Student: The target is acylphosphatase from Motilimonas: MAHIGVEVLVSGVVQGVGFRFFTTREAEKLEITGHVSNLADGDVRVEAYGDPANIKTLLAWLEHGPNSAKVAHLVAKEIPFKQVHAFTVE

The starting antibody Fv is: VH: EVQLVESGAEVKKPGASVKVSCKASGYTSTSQKTHWVRQAPGQRLEWMGWISPDSGETKYSQKFQDRVTITRDTSASTAYMELSSLRSEDTAIYYCARGPNIELYIPFLNLNDYLKYWGQGTLVTVSS VL: QSALTQPASVSGSPGQSITISCTGTSSDLGGSNSVSWFQQHPGKAPKLMLYDVSNRLSGVSSRFSGSKSGNTASLTISGLQAEDEADYYCSSLTDDKRIVFGGGTKLTVL

Computed backbone of the complex, before any changes:
Amino acid sequence: MAHIGVEVLVSGVVQGVGFRFFTTREAEKLEITGHVSNLADGDVRVEAYGDPANIKTLLAWLEHGPNSAKVAHLVAKEIPFKQVHAFTVE
Amino acid sequence: EVQLVESGAEVKKPGASVKVSCKASGYTSTSQKTHWVRQAPGQRLEWMGWISPDSGETKYSQKFQDRVTITRDTSASTAYMELSSLRSEDTAIYYCARGPNIELYIPFLNLNDYLKYWGQGTLVTVSS
Amino acid sequence: QSALTQPASVSGSPGQSITISCTGTSSDLGGSNSVSWFQQHPGKAPKLMLYDVSNRLSGVSSRFSGSKSGNTASLTISGLQAEDEADYYCSSLTDDKRIVFGGGTKLTVL
Repeated sequence: MAHIGVEVLVSGVVQGVGFRFFTTREAEKLEITGHVSNLADGDVRVEAYGDPANIKTLLAWLEHGPNSAKVAHLVAKEIPFKQVHAFTVE
Repeated sequence: EVQLVESGAEVKKPGASVKVSCKASGYTSTSQKTHWVRQAPGQRLEWMGWISPDSGETKYSQKFQDRVTITRDTSASTAYMELSSLRSEDTAIYYCARGPNIELYIPFLNLNDYLKYWGQGTLVTVSS
Repeated sequence: QSALTQPASVSGSPGQSITISCTGTSSDLGGSNSVSWFQQHPGKAPKLMLYDVSNRLSGVSSRFSGSKSGNTASLTISGLQAEDEADYYCSSLTDDKRIVFGGGTKLTVL
């Protein structure tokens, strides 16, 4: 089973609430690589690479995120796979 | 918060039809299906079918395919289930259900079949 | 037209662990990664507890765990509590995009 790449855009009260930290922890548990970053418009962007089943698990977690966040909208689309060695905060 | 609100209880005679509605609020995804599941008193859950709100595509359970029609009104965020030629064994609670509120543009991933959100159920009683 | 097979009932004492099985064909369950478990208390709609065999929804206690081997999925509840007394259903997404439910299992906590 081939690894895939996804881009996730997360809207709501998602910056300044530990979102990037907890996303990194979830991604590491799922052997997902990539990164999470804050965008200027207040959204959070997740770039994730991994096994399709583990990507599904991450997406389901991102629907609500950490307890401190309030996710209003979540959009996920496929991006080209990229070999990276870790999941980082950018 | 996501809510699925169904229409009120119905009493029908054998041979009639019933149409149950399911209105979603707080739900922004247009890619997630609305499923219909029924449960007769003391019986198991039975999946009846689903509709995709953006395409209108449907899939029906083999058991119900000759009598069920699932539709939607996208502008009202509402799905409908119509069951025709009612019999006494169709007495049941009819639920609508939807998956996570995620807008998904990855065709080979399927997140909309986790029946996470449920309506309150609509009791349909079929009696002579 | 297929259904998943569950035991009709299971029972356990507070603090014990119990396991509920869910068996189907290879096409209905064995080949599916989309196995879910639902808890239903009397008079309530089903509540999704686990999805994709073993993934807990946010807010679901870690006492609930799931697994699958061959054509059988299992729900294990450890540290049984009185509020766990309910009906439990498994479901699977088939290859042709239909959902199949199990017959349900009544859990009694005594």

All structures and outcomes here are computed, and no experiment supports them.

The first round changes light chain (LC) asparagine 55 to aspartate, numbering each chain sequentially. Asn55 hydrogen-bonds to target Thr57 and rests against it. What happens?

Tutor: Predicted affinity is lower. Aspartate only grazes Thr57, so the lost hydrogen bond probably matters. The starting design remains our reference, the best so far.

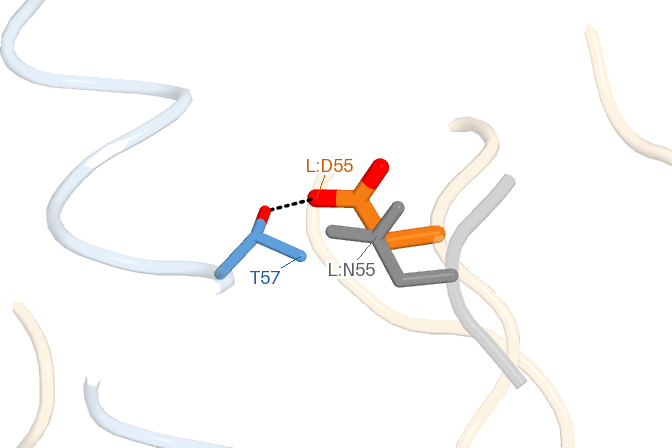
LC asparagine 55 to aspartate beside target Thr57, with the old side chain gray, the new orange and target residues blue. Dashes in these pictures mark polar contacts in a single prediction; some don't hold up in repeat predictions, and the text doesn't count them.

Student: And heavy chain (HC) leucine 104 to arginine, in CDR-H3? Leu104 just brushes target Leu59 and Ala76.

Tutor: The calculation strongly disfavors it. Arginine skims Ala76, and among shifts elsewhere, LC Asn55 loses its hydrogen bond. A long, charged side chain may be hard to accommodate here.

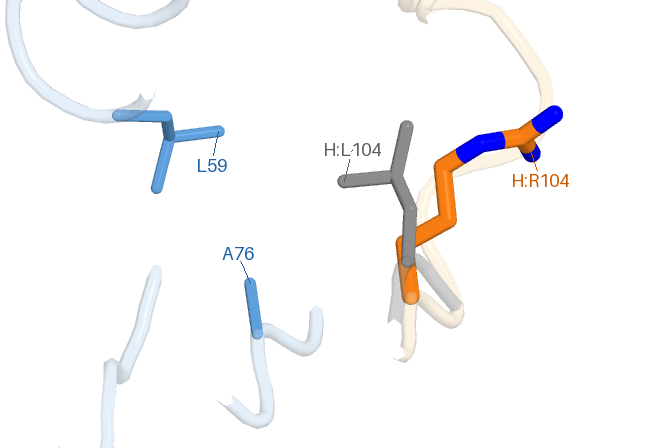
HC leucine 104 to arginine, with target Leu59 and Ala76.

Student: What about LC leucine 57 to alanine, in CDR-L2? The leucine has no lasting target contact.

Tutor: This is predicted to boost binding and becomes the reference. Alanine has none either, so contacts don't explain the gain.

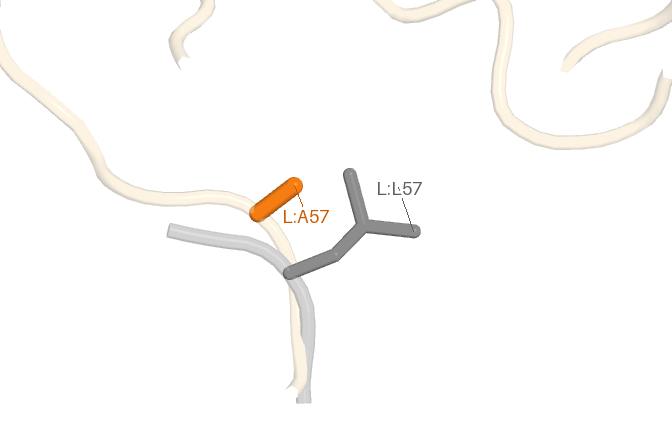
LC leucine 57 to alanine, with no target residue nearby.

Student: Next come HC serine 31 to asparagine and LC serine 34 to glutamate, in each chain's first CDR. Neither serine consistently touches the target.

Tutor: The modelled interface improves, and both are kept. LC Glu34 forms a salt bridge with target Lys56, while HC Asn31 stays unengaged. The bridge may help, but neither substitution is tested alone.

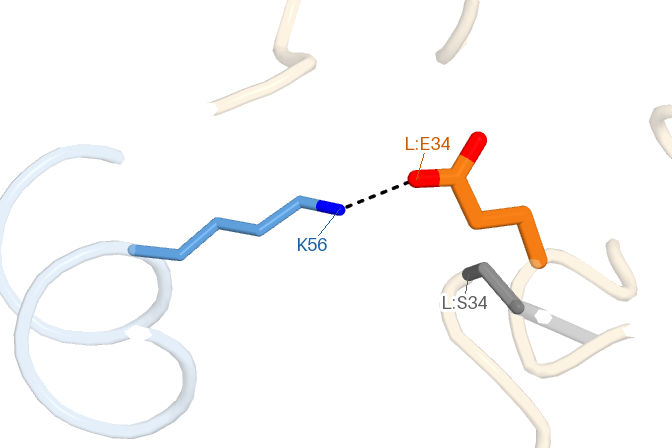
LC serine 34 to glutamate, with target Lys56.

Student: How does HC aspartate 113 to phenylalanine fare? Asp113 currently has no stable partner on the target.

Tutor: Predicted affinity is about level, so the reference stands. The ring finds no partner either. Elsewhere, HC Pro100 meets target Glu63, and HC Lys116 loses its hydrogen bond to target His64.

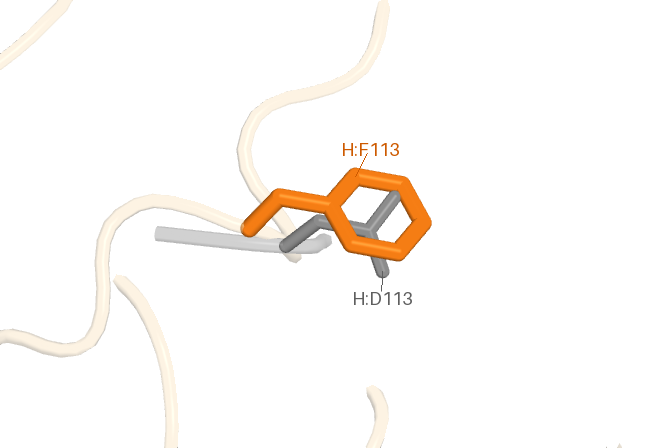
HC aspartate 113 to phenylalanine, with no target residue nearby.

Student: And HC isoleucine 102 to aspartate? Ile102 nestles against target Leu59 and Leu74.

Tutor: The modelled interface deteriorates sharply, and the antibody can no longer be placed reliably. Burying a carboxylate against leucines would strip away its water without compensation, which is the likely cause.

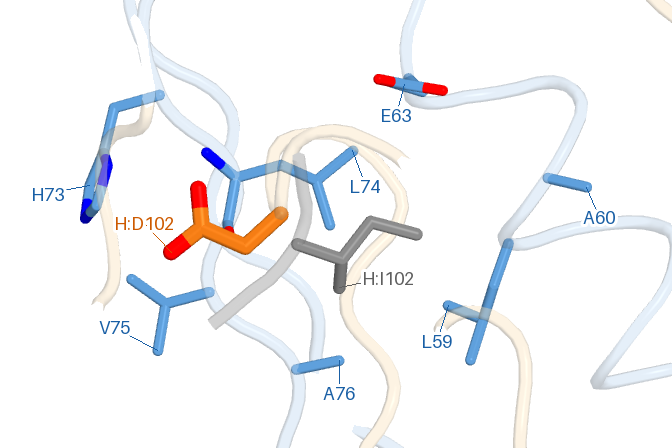
HC isoleucine 102 to aspartate, overlaid on the earlier pose near target Leu59 and Leu74.

Student: This round pairs HC leucine 104 to aspartate with HC tyrosine 114 to lysine. Leu104 grazes target Leu59 and Ala76, and Tyr114 lies against target Lys56.

Tutor: Predicted affinity is far lower, despite new contacts with target Ala72 and His73. Asp104 hardly reaches Ala76, and Lys114 puts a positive charge beside Lys56. Repulsion is plausible, though either substitution could be responsible.

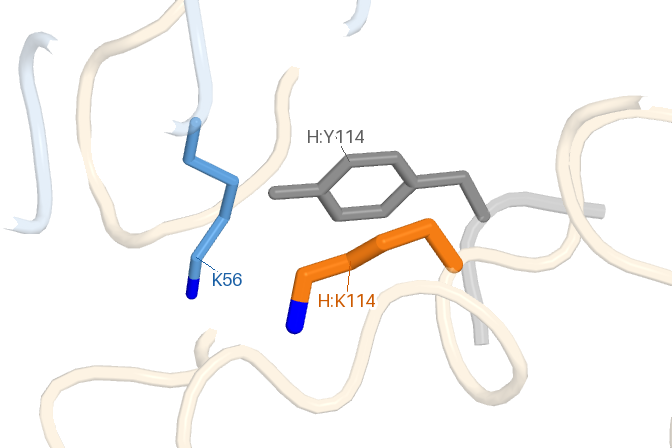
HC tyrosine 114 to lysine, with target Lys56.

Student: What of LC serine 58 to aspartate? Ser58 lightly touches target His64.

Tutor: The calculation is essentially indifferent, and serine stays. Aspartate sits against His64, which also gains a hydrogen bond from HC Tyr117, with no evident benefit.

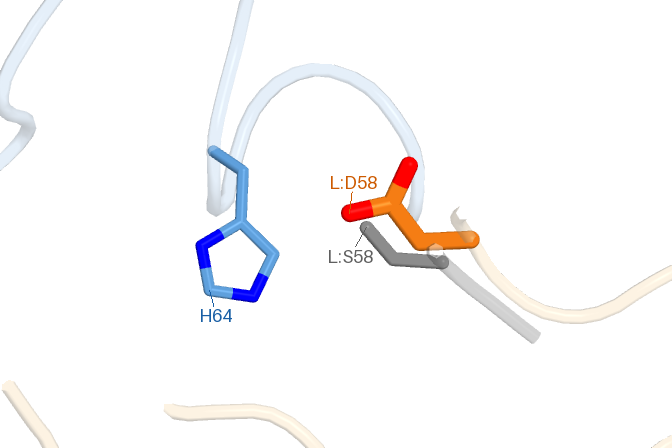
LC serine 58 to aspartate, with target His64.

Student: And HC leucine 109 to threonine? Leu109 leans on target Ile4 and Pro52.

Tutor: That is predicted to diminish binding. Threonine contacts target Lys56 instead, and is probably too short and polar to cover the nonpolar patch.

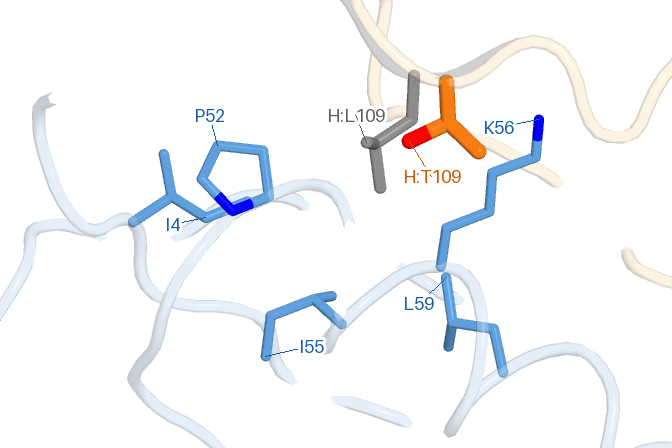
HC leucine 109 to threonine, with target Ile4, Pro52 and Lys56.

Student: Next is HC leucine 111 to phenylalanine. Leu111 presses against target Lys56 and Leu59.

Tutor: It is favored by the calculation and joins the reference. The ring keeps both partners and may fill the space better. Lys56 trades its salt bridge with LC Glu34 for one with HC Asp113, while HC Pro100 and Tyr114 settle against target Glu63 and Ala60, respectively.

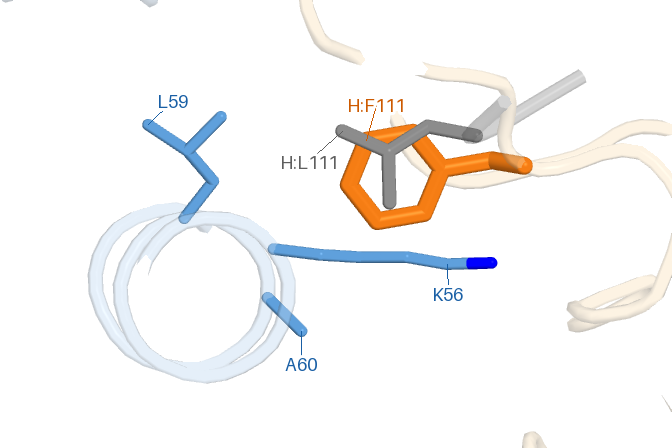
HC leucine 111 to phenylalanine, with target Lys56, Leu59 and Ala60.

Student: Then HC phenylalanine 111 to tryptophan, starting from those same Lys56 and Leu59 contacts?

Tutor: Predicted affinity is lower, so phenylalanine stays. Tryptophan touches both, but HC Pro100 parts from target Glu63, and LC Tyr51 from Lys56. The larger ring may crowd its neighbors.

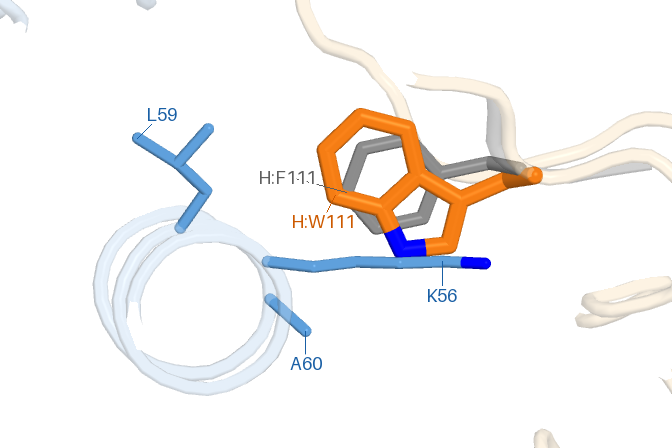
HC phenylalanine 111 to tryptophan, with target Lys56, Leu59 and Ala60.

Student: What about HC leucine 104 to asparagine? Leu104 still only brushes target Leu59 and Ala76.

Tutor: Predicted binding hardly moves, and leucine is retained. Asparagine grazes Ala76, while gains and losses elsewhere seem to cancel. A modest, neutral side chain apparently suffices.

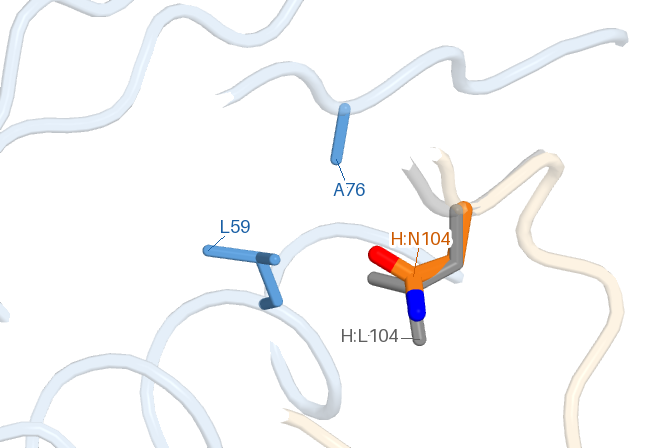
HC leucine 104 to asparagine, with target Leu59 and Ala76.

Student: And LC asparagine 55 to lysine? Asn55 hydrogen-bonds to target Thr57.

Tutor: The calculation rates them alike, leaving the reference unchanged. Lysine keeps that bond and adds one to the backbone of target Ala53. Holding Thr57 may be what separates it from aspartate.

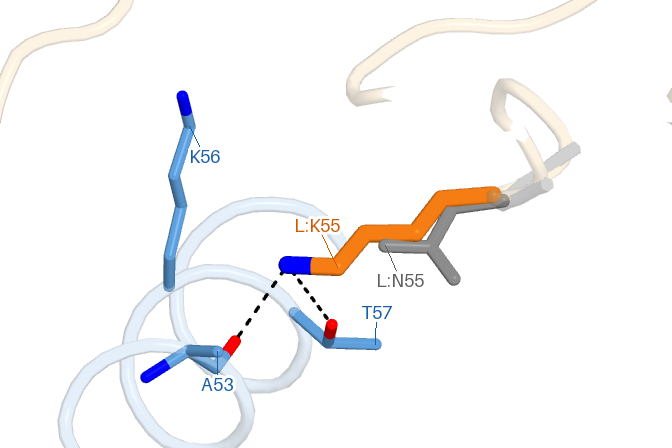
LC asparagine 55 to lysine, with target Ala53 and Thr57.

Student: Now HC leucine 104 to phenylalanine comes with HC tyrosine 105 to glycine. Leu104 skims target Leu59 and Ala76. Tyr105 lies across target Val75 and Lys77, and its backbone pairs with those of Ala76 and Glu78.

Tutor: Together they are predicted to diminish binding greatly. Phe104 rests on Ala76, but Gly105 keeps only the backbone pairing with Ala76, and HC Ile106 leaves Glu78. Removing the tyrosine ring and loosening the backbone could explain it, though phenylalanine's bulk may contribute.

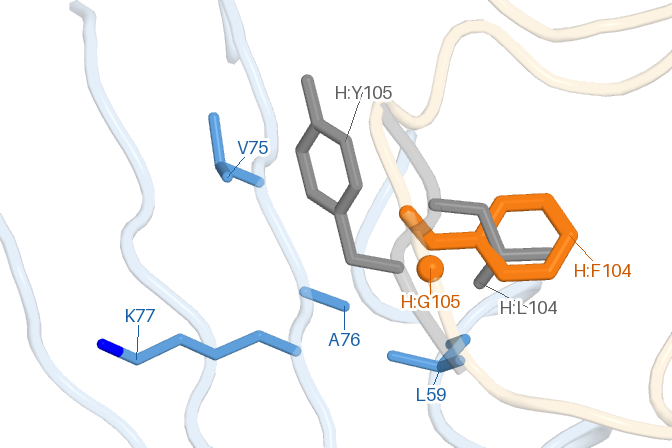
HC leucine 104 to phenylalanine and tyrosine 105 to glycine, with target Val75, Ala76 and Lys77.

Student: How about LC serine 58 to glutamine? Ser58 scarcely reaches target His64.

Tutor: Predicted affinity is similar, so serine remains. Glutamine lies against His64 and hydrogen-bonds to it. As with aspartate, the added contact may merely replace interactions with water.

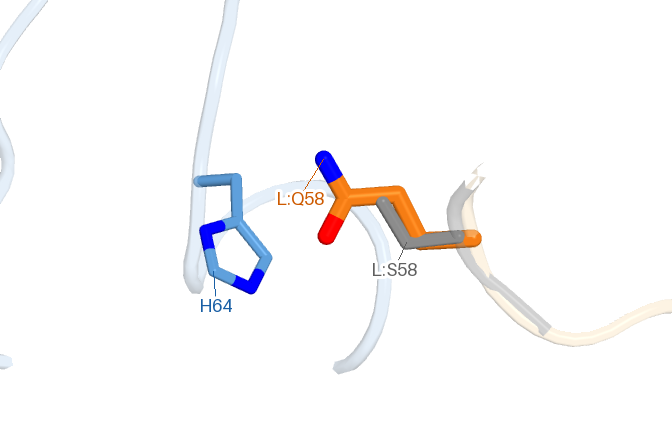
LC serine 58 to glutamine, with target His64.

Student: And HC threonine 28 to serine, in CDR-H1? Thr28 touches target His73 and hydrogen-bonds to it and to the backbone of target Ala72.

Tutor: The modelled interface holds steady, as does the reference. Serine preserves all those contacts, suggesting that threonine's methyl group is dispensable.

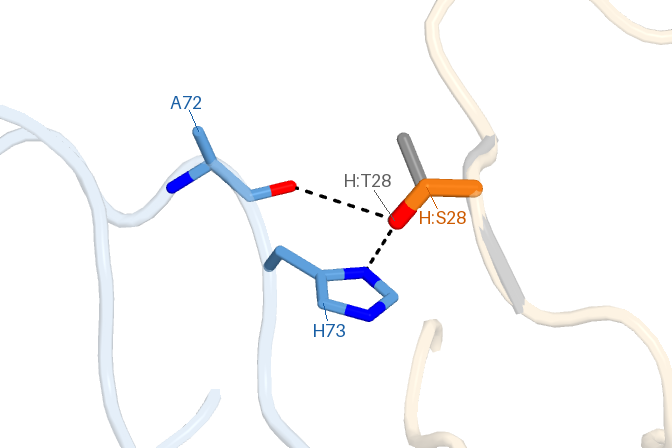
HC threonine 28 to serine, with target Ala72 and His73.

Student: What about HC isoleucine 102 to methionine plus HC aspartate 113 to methionine? Ile102 contacts target Leu59 and Leu74, and Asp113 forms a salt bridge with target Lys56.

Tutor: Predicted binding is much the same, and neither is kept. Met102 covers both leucines. Met113 has no steady partner, but LC Glu34 regains its bridge to Lys56, perhaps compensating.

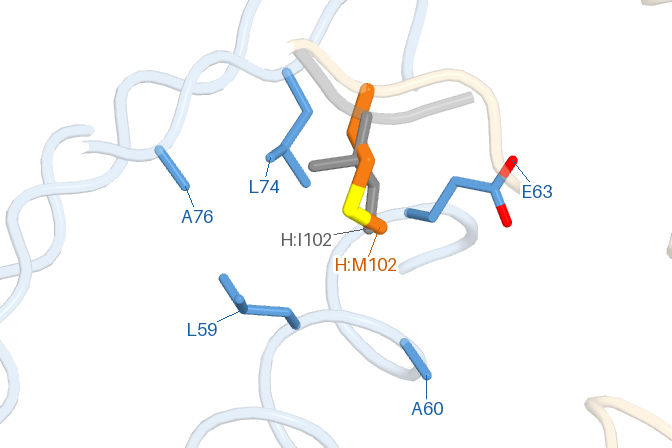
HC isoleucine 102 to methionine, with target Leu59 and Leu74.

Student: And HC threonine 28 to glutamine? Thr28 still bonds to target Ala72 and His73.

Tutor: The calculation shows no clear preference, so threonine stays. Glutamine touches His73 but loses the hydrogen bonds, which therefore seem to add little.

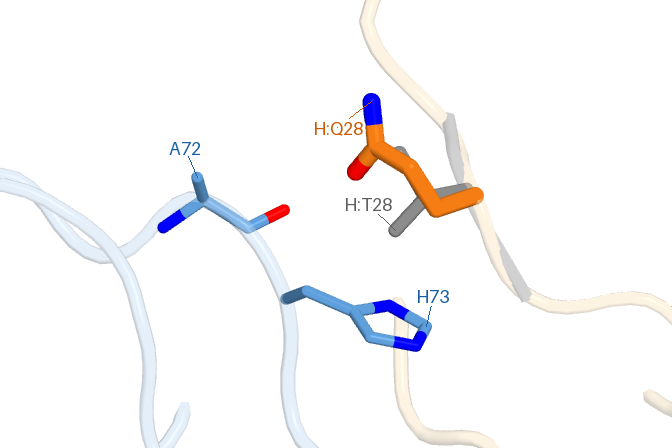
HC threonine 28 to glutamine, with target Ala72 and His73.

Student: Which design comes out best overall?

Tutor: The one carrying LC leucine 57 to alanine, LC serine 34 to glutamate, HC serine 31 to asparagine and HC leucine 111 to phenylalanine. Its predicted affinity is far higher than at the start, and its interface is modelled with confidence.

Its sequence is: VH: EVQLVESGAEVKKPGASVKVSCKASGYTSTNQKTHWVRQAPGQRLEWMGWISPDSGETKYSQKFQDRVTITRDTSASTAYMELSSLRSEDTAIYYCARGPNIELYIPFLNFNDYLKYWGQGTLVTVSS VL: QSALTQPASVSGSPGQSITISCTGTSSDLGGSNEVSWFQQHPGKAPKLMLYDVSNRASGVSSRFSGSKSGNTASLTISGLQAEDEADYYCSSLTDDKRIVFGGGTKLTVL

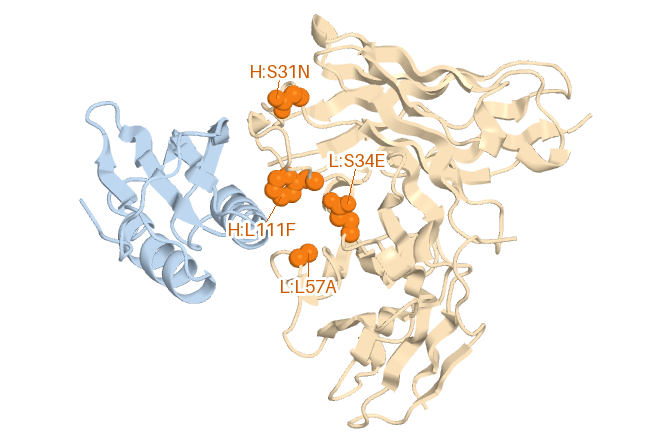
The final complex, with the target pale blue, the antibody pale orange and the substituted side chains as orange spheres.

Student: So what does this target want from a binder?

Tutor: The predictions favor a CDR-H3 that pairs its backbone, at HC Glu103 and Tyr105, with the target strand from Leu74 to Glu78. Around that, they favor nonpolar side chains: isoleucine or perhaps methionine at HC 102, leucine at HC 109 and phenylalanine at HC 111, with HC Tyr105, Ile106 and Phe108 covering the strands.

Along the target's helix, the best model offers Lys56 acidic partners, LC Asp52 and HC Asp113. It matches target Glu63 with HC Lys116, and gives target Thr57 a hydrogen bond from LC 55. HC 28 and LC 58 tolerate the substitutions tried.

The calculation argues against aspartate at HC 102 or LC 55, arginine at HC 104, threonine at HC 109 and tryptophan at HC 111. Aspartate or phenylalanine at HC 104, glycine at HC 105 and lysine at HC 114 are also suspect, although each appears only in a pair.